Fitting an antibody to Tn916 excisionase

A protein surface that mixes charged side chains, hydrophobic groups and exposed backbone poses a chemical problem: a binder has to cover the nonpolar parts without burying polar groups that have no partner. This site on the excisionase from transposon Tn916, of Eubacteriales, presented that mixture to an antibody Fv. All structures and binding effects described here were computed, and confirming them would take experiments.

Target sequence: MTYPKKVMSLKELAEYTGLPKKYFIEAYRSQDNNFAWKMNPGASNSKIMFDTEEFDAWRLRKLKAEVSAMRRRGCGVA

Starting antibody: VH: EVQLVESGGGLVQPKGSLKLSCAASGFTFSDYYMNWVRQAPGKGLEWVARIFSKSFGGVTYYADSVKDRFTISRDDSQSMLYLQMNNLKTEDTAMYYCVRYSYAYWGQGTSVTVSS VL: DIQMTQSPASLSASVGETVTITCRASGNVNGFLAWFQQKQGKSPQLLVYNALFLADGVPSRFSGSGSGTQYSLKINSLQPEDFGSYYCQHHSPPYSTFGGGTKLEIK

Structure prediction before any mutation:
Amino acid sequence: MTYPKKVMSLKELAEYTGLPKKYFIEAYRSQDNNFAWKMNPGASNSKIMFDTEEFDAWRLRKLKAEVSAMRRRGCGVA
Amino acid sequence: EVQLVESGGGLVQPKGSLKLSCAASGFTFSDYYMNWVRQAPGKGLEWVARIFSKSFGGVTYYADSVKDRFTISRDDSQSMLYLQMNNLKTEDTAMYYCVRYSYAYWGQGTSVTVSS
Amino acid sequence: DIQMTQSPASLSASVGETVTITCRASGNVNGFLAWFQQKQGKSPQLLVYNALFLADGVPSRFSGSGSGTQYSLKINSLQPEDFGSYYCQHHSPPYSTFGGGTKLEIK
């Protein structure tokens, strides 16, 4: 997936992708977050910034993990 | 409470023009890209057009079926979305919906009939 | 530009049954896929976003799955209020397209 900027705010990314802001907040809070950070660490209302390539790789890994889990649960497909 | 209310639909002859409006409330309209989606009687959903916010330069995108005939626009100061439809064809007959994608809010629709 | 092929076009099922609706994209939509429910005479309502996530207020008997070009919506233990039409949609920026729809009817 191609993004217009290497680094985008949560707000910009939510608009561009059409995904809800809560999805990006949860991604930021995930234990395997290597793509998002606060602009002003320690400020509760700080803008959250995303590395768009690393975020998209993380998002796609989460989708692939769910498909693999469904296969292991006996859906009978490869 | 997010609300989207479409208006401006009606009966129009082929090759005619019509301008649809959508009044938005309950959210910061200027922060979101907006869409028009249509549904012909008894048929499925068809995406028509998108306009990005000022943060992305207000860029517009259209389905091939309406390109060069329809123009999507917005007025952020009044929280209004528009669809100018020119050179209308009978296949443009549909219910037209105003849609915000970030929590997938849809209006009630406004009906457009293109008939001789 | 990306076409969405949705199947089946219609489906009859009884209350309590489990059903699955599928969408195949003509190109990779990278999980930017949503599912909508539309009841007769009403506007569509979002069920699933980003292929996997339930929209607010959607019952847990609905679930989405898939990646790349193939996606599914599963409805466990059908309820009377679940009958209607279902649409998949890709919204991989900057464009969007809908699948042809699935009409789910009571048997």

The prefixes H: and L: mark the antibody's heavy and light chains, and unprefixed residues belong to the target. Numbering runs sequentially along each chain.

In the starting model, the heavy chain's complementarity-determining regions (CDRs) H1 and H2 met the helix bearing Lys11, Glu15 and Tyr16. The light chain covered the Gly18 to Pro20 loop and reached the helix bearing Arg59, Leu63 and Glu66. Each variant was made from and compared with the baseline, the best design up to that point.

1. H:Tyr33→Lys, in CDR-H1, left predicted binding about unchanged and was not kept. Tyrosine had rested against Glu15 and Gly18, with its backbone hydrogen-bonded to Glu15. Lysine preserved the Glu15 interactions, gave up Gly18 and added hydrogen bonds to the backbone of Glu15 and Tyr16. The cost of stripping water from a charged amine may have offset these gains.

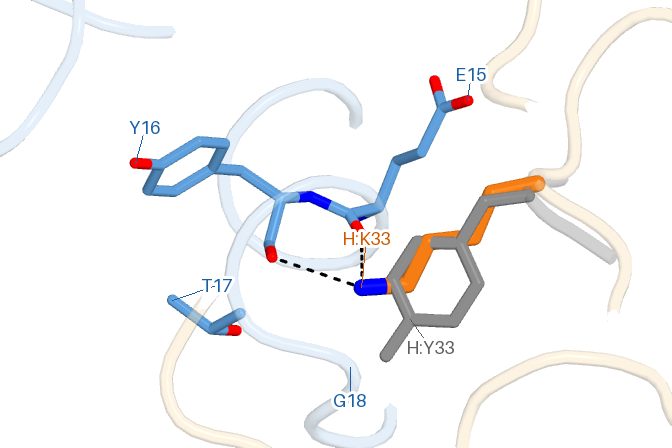
H:Tyr33→Lys, with the old side chain in gray, the new one in orange and target residues Glu15 to Gly18 in blue. Only one of the repeated predictions is pictured each time, with dashes for its possible hydrogen bonds; the text follows the consensus of the predictions, so the two can differ.

2. L:Phe32→Pro, in CDR-L1, ranked about level with the baseline, which stayed in place. Proline still touched Met1, Thr17 and Leu19 but no longer reached Arg59, and L:His91 switched its hydrogen bond from the backbone of Thr17 to that of Tyr16. A compact nonpolar ring apparently supplied much of the useful packing.

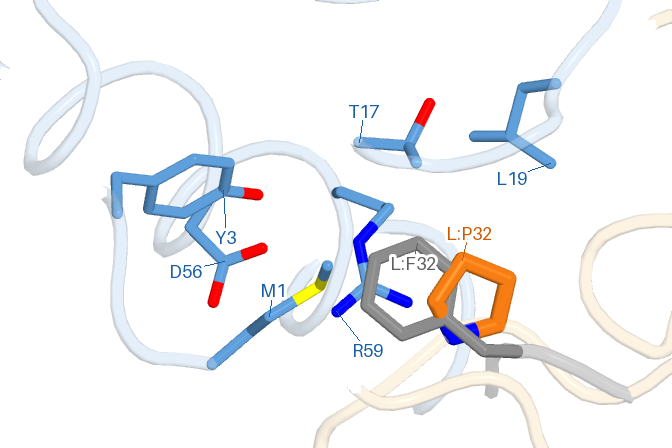
L:Phe32→Pro beside Met1, Thr17, Leu19 and Arg59.

3. H:Ser53→Phe, in CDR-H2, was predicted to diminish binding sharply. Serine had hydrogen-bonded to Glu15 through both its backbone and its hydroxyl. The variant could not be placed reliably on the target, so its contacts were unknown. Losing the hydroxyl and crowding the carboxylate with a large ring were plausible causes.

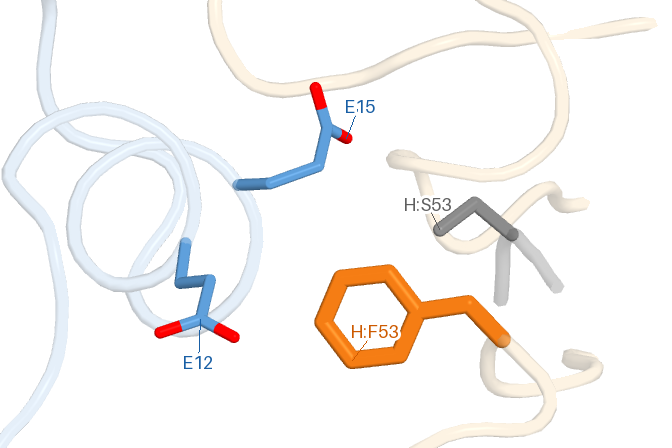
H:Ser53→Phe near Glu12 and Glu15.

4. H:Phe52→Leu, one position earlier in CDR-H2, ranked lower. The phenyl ring had lain against Glu15 and Tyr16, whereas leucine only grazed Glu15. Hydrophobic character alone seemed insufficient without the ring's reach and flat face.

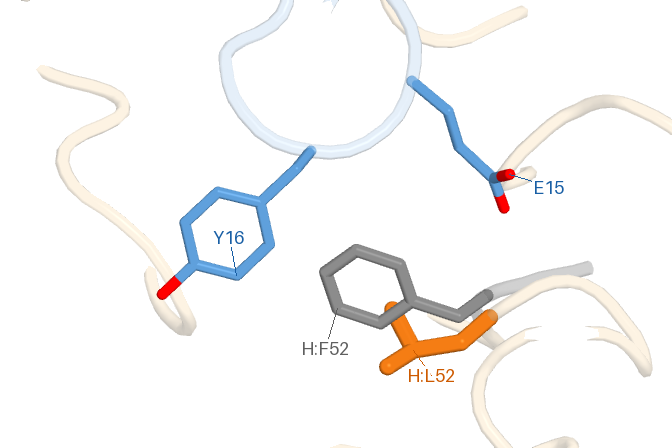
H:Phe52→Leu beside Glu15 and Tyr16.

5. With H:Phe52→Arg, predicted binding was also reduced. Arginine might have paired with Glu15, but it formed no salt bridge and merely brushed Tyr16. The backbones of H:Tyr33 and H:Ser53 lost their hydrogen bonds to Glu15, which gained one from H:Ser55 but now lay near the like-charged H:Asp31.

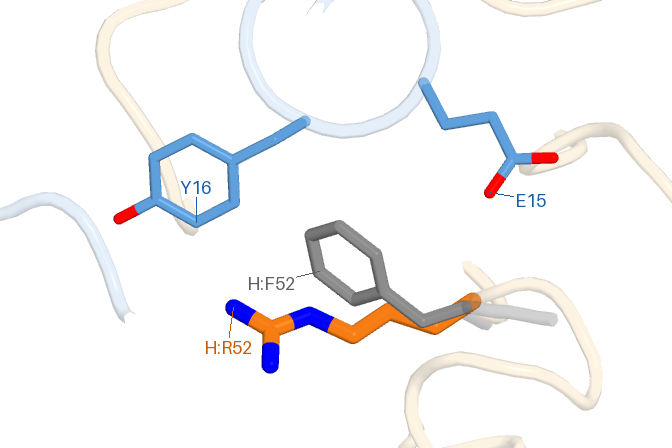
H:Phe52→Arg with Glu15 and Tyr16.

6. H:Phe52→Val was inferior by the score. The short, branched side chain made no lasting contact with the target. Again Glu15 lost its bonds to the backbones of H:Tyr33 and H:Ser53 and came close to H:Asp31, suggesting that phenylalanine helped hold the glutamate among its polar partners.

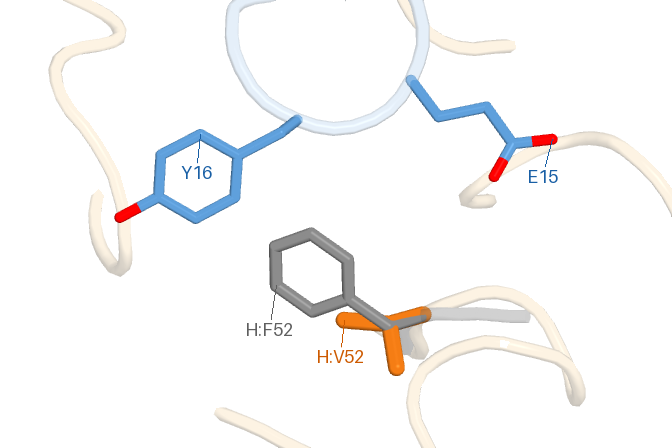
H:Phe52→Val near Glu15 and Tyr16.

7. L:Phe32→Glu was predicted to diminish binding. Glutamate formed a salt bridge with Arg59 and retained Met1, but it lost Thr17 and Leu19 and approached the target's negatively charged Asp56. The hydrogen bonds from L:Asn50 to Arg59 and from L:His91 to Thr17 also disappeared. Repulsion and lost contacts probably outweighed the new ion pair.

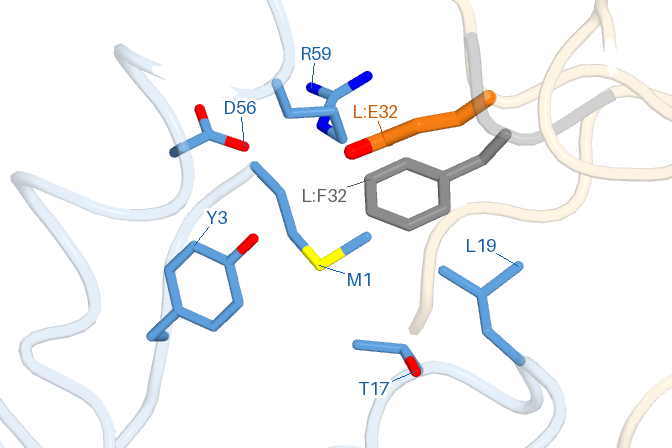
L:Phe32→Glu among target residues Met1, Thr17, Leu19, Asp56 and Arg59.

8. L:Leu52→Ile, in CDR-L2, ranked higher and became the baseline. Both isomers rested against Leu63 and Glu66, so the local contacts did not explain the gain. Branching nearer the backbone may have adjusted the fit, and elsewhere H:Ser102 in CDR-H3 came into contact with Pro20.

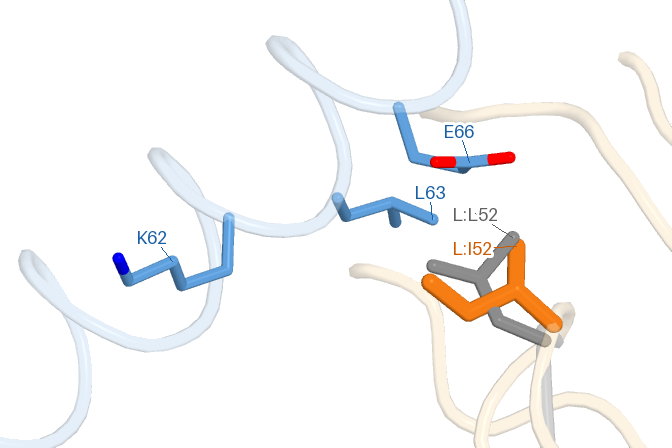
L:Leu52→Ile beside Lys62, Leu63 and Glu66.

9. H:Phe56→Tyr, in CDR-H2, ranked far lower. Phenylalanine had nestled among Pro4, Met8, Glu12, Glu15 and Tyr16. Tyrosine gained a hydrogen bond to the backbone of Glu12 but lost Pro4, Met8 and Tyr16. Accommodating the hydroxyl apparently drew the ring away from its hydrophobic neighbours.

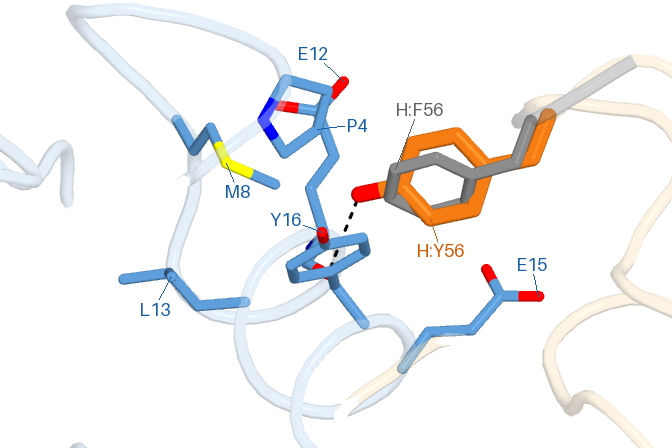
H:Phe56→Tyr with Pro4, Met8, Glu12, Glu15 and Tyr16.

10. After L:Phe53→Tyr, in CDR-L2, predicted binding was essentially unchanged, and the replacement was not adopted. Either ring lay against Tyr23, although H:Phe56 lost its Pro4 contact in the variant. Unlike at H:56, the added hydroxyl seemed to fit without costing the ring its own packing.

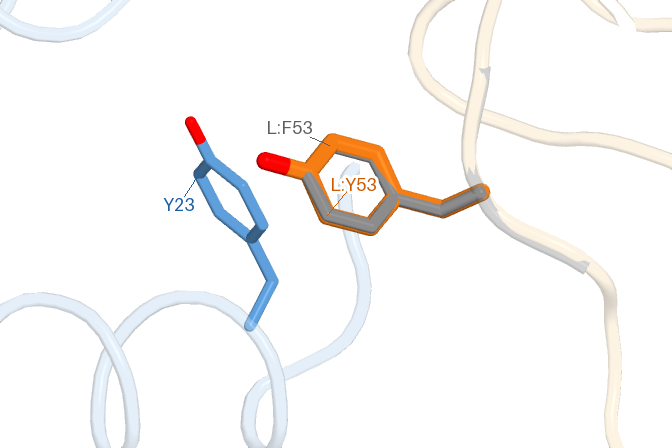
L:Phe53→Tyr beside Tyr23.

11. L:Asn50→Trp, also in CDR-L2, was greatly inferior by the score. Asparagine had touched Leu19 and, in the starting model, hydrogen-bonded to Tyr23 and Arg59. No dependable arrangement of the complex emerged with tryptophan, perhaps because the indole was too large for the space among these residues.

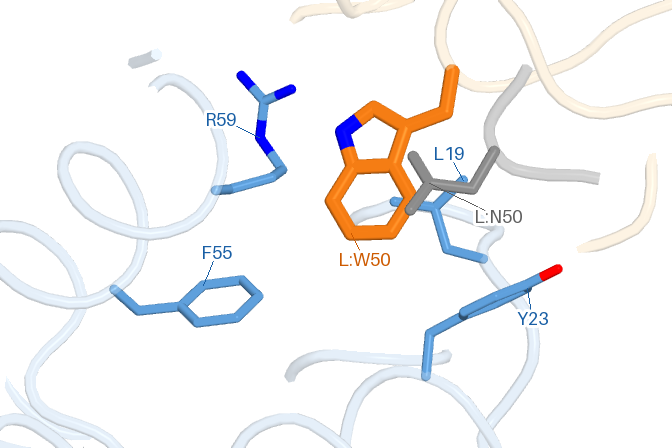
L:Asn50→Trp with Leu19, Tyr23, Phe55 and Arg59.

12. H:Ser55→Pro, in CDR-H2, reduced predicted binding. Serine had only skimmed Glu15, and proline made no persistent contact. Farther away, H:Tyr101 lost Ala14 and Glu15, and H:Ser102 lost Pro20. Proline restricts the backbone and removes an amide hydrogen, so it may have changed how the heavy chain sat on the target.

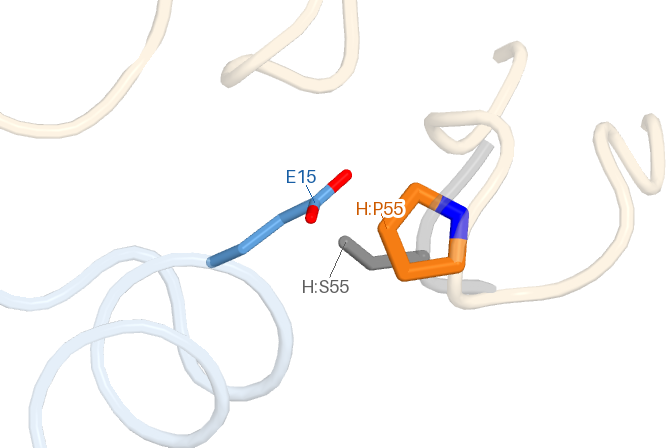
H:Ser55→Pro near Glu15.

13. H:Tyr33→Ala was predicted to boost binding and joined L:Ile52 in the baseline. Alanine gave up Gly18 but preserved the packing and backbone hydrogen bond with Glu15. Meanwhile H:Tyr101 left Ala14, settled against Thr17 and hydrogen-bonded to the backbone of Tyr16 and Thr17, while H:Ser102 lost Pro20. The methyl side chain plausibly left H:Tyr101 room that neither tyrosine nor lysine had allowed.

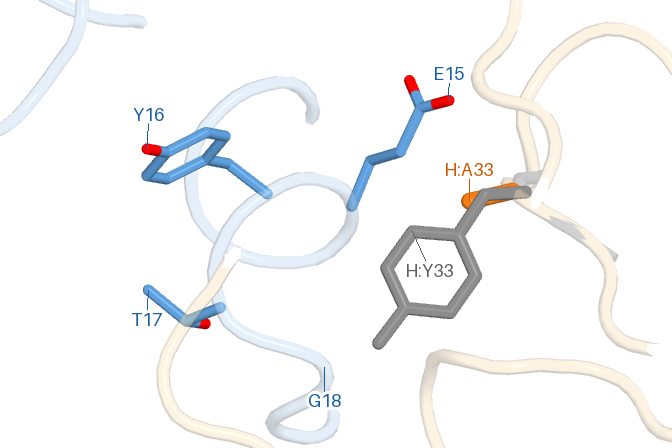
H:Tyr33→Ala alongside Glu15, Tyr16, Thr17 and Gly18.

14. H:Phe52→Leu, made this time on the updated baseline, again ranked lower. Packing against Glu15 and Tyr16 dwindled to a glancing contact with Glu15. In CDR-H3, H:Ser102 lost a hydrogen bond to the Leu19 backbone and H:Tyr103 lost Pro20. The preference for phenylalanine thus survived the change at H:33.

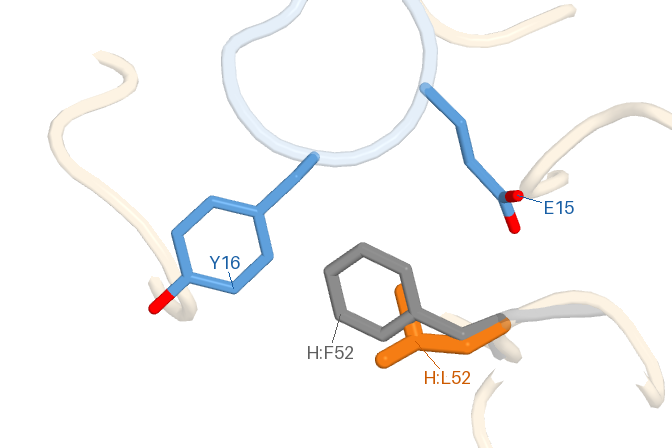
H:Phe52→Leu with target residues Glu15 and Tyr16.

15. L:Asn50→Gly was superior by the score and was carried forward. In the baseline, asparagine had contacted Leu19 and hydrogen-bonded to Tyr23, whereas glycine only brushed Leu19 and Leu63. CDR-H3 also lost interactions with Leu19 and Pro20, so contacts alone could not explain the improvement. Together with the tryptophan result, it suggested a tight space where removing the side chain relieved crowding or the cost of burying an amide.

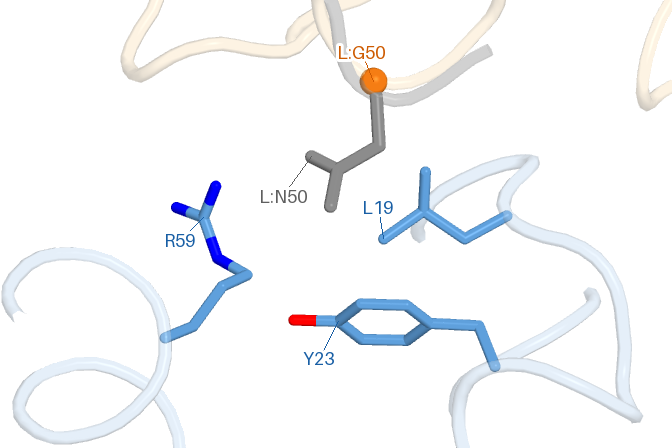
L:Asn50→Gly near Leu19, Tyr23 and Arg59.

16. With L:Gly31→Leu, in CDR-L1, predicted binding was greatly reduced. Glycine had made only faint contact with Arg59 and Leu63. Leucine pressed against Leu63, and H:Tyr32 gained a hydrogen bond to Lys21, neither of which accounted for the drop. The loop may have needed glycine's backbone freedom or the close approach it allowed.

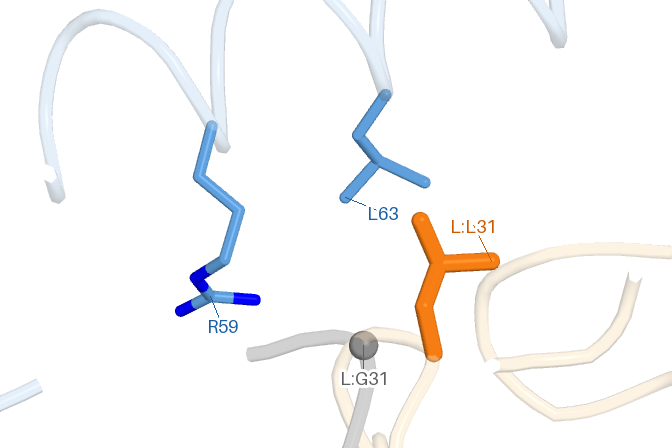
L:Gly31→Leu beside Arg59 and Leu63.

17. L:Ile52→Thr ranked about the same as the baseline, so isoleucine stayed. By now isoleucine touched Leu63, Glu66 and Met70, and threonine kept all but Leu63. Both residues branch at the beta carbon, unlike leucine, which hinted that shape mattered more here than hydrophobicity.

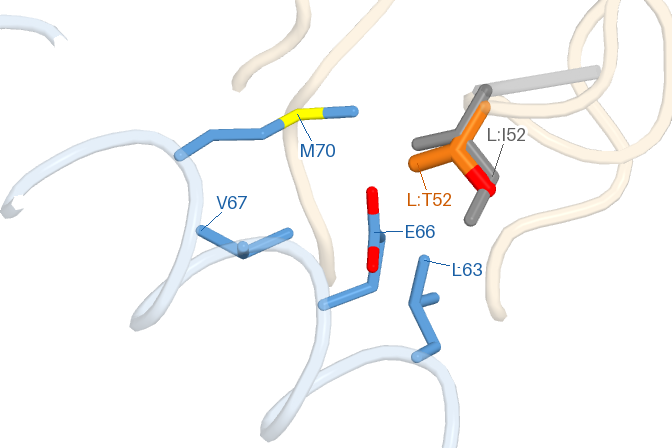
L:Ile52→Thr with Leu63, Glu66, Val67 and Met70.

The best design overall was variant 15, carrying H:Tyr33→Ala + L:Asn50→Gly + L:Leu52→Ile. It ranked far higher than the starting antibody, and its interface was predicted with confidence.

Final antibody: VH: EVQLVESGGGLVQPKGSLKLSCAASGFTFSDYAMNWVRQAPGKGLEWVARIFSKSFGGVTYYADSVKDRFTISRDDSQSMLYLQMNNLKTEDTAMYYCVRYSYAYWGQGTSVTVSS VL: DIQMTQSPASLSASVGETVTITCRASGNVNGFLAWFQQKQGKSPQLLVYGAIFLADGVPSRFSGSGSGTQYSLKINSLQPEDFGSYYCQHHSPPYSTFGGGTKLEIK

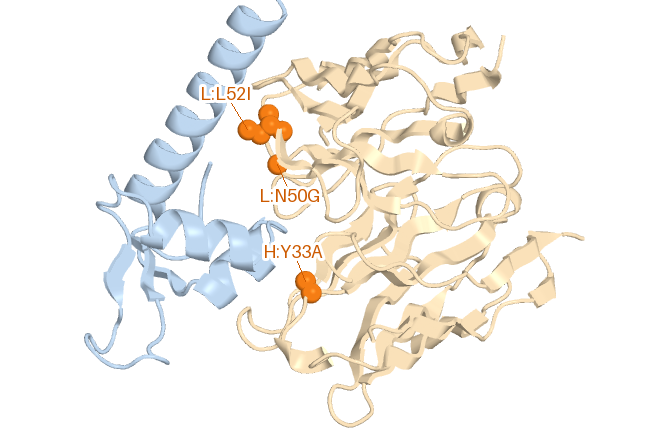
The whole final complex, with the target in pale blue, the antibody in pale orange and the side chains that differ from the start as orange spheres.

On the heavy chain, the predictions favored holding Glu15 with hydrogen bonds from H:Ser53 and the backbone of H:33, flanked by phenylalanines at H:52 and H:56. Alanine suited H:33, probably by letting H:Tyr101 reach Thr17. On the light chain, they favored a nonpolar ring at L:32, glycines at L:31 and L:50, and a beta-branched residue at L:52, while either phenylalanine or tyrosine served at L:53. The final model also kept salt bridges from H:Asp31 to Lys11 and from L:Asp56 to Lys22, and a hydrogen bond from L:His91 to the Thr17 backbone, though those positions were never varied.

The predictions weighed most heavily against bulky residues at H:53, L:31 and L:50 and against a ring hydroxyl at H:56. They also disfavored nonaromatic replacements at H:52, proline at H:55 and a negative charge at L:32. Overall, they favored intact aromatic packing and small residues where space appeared tight over new hydrogen bonds or salt bridges gained at the expense of fit.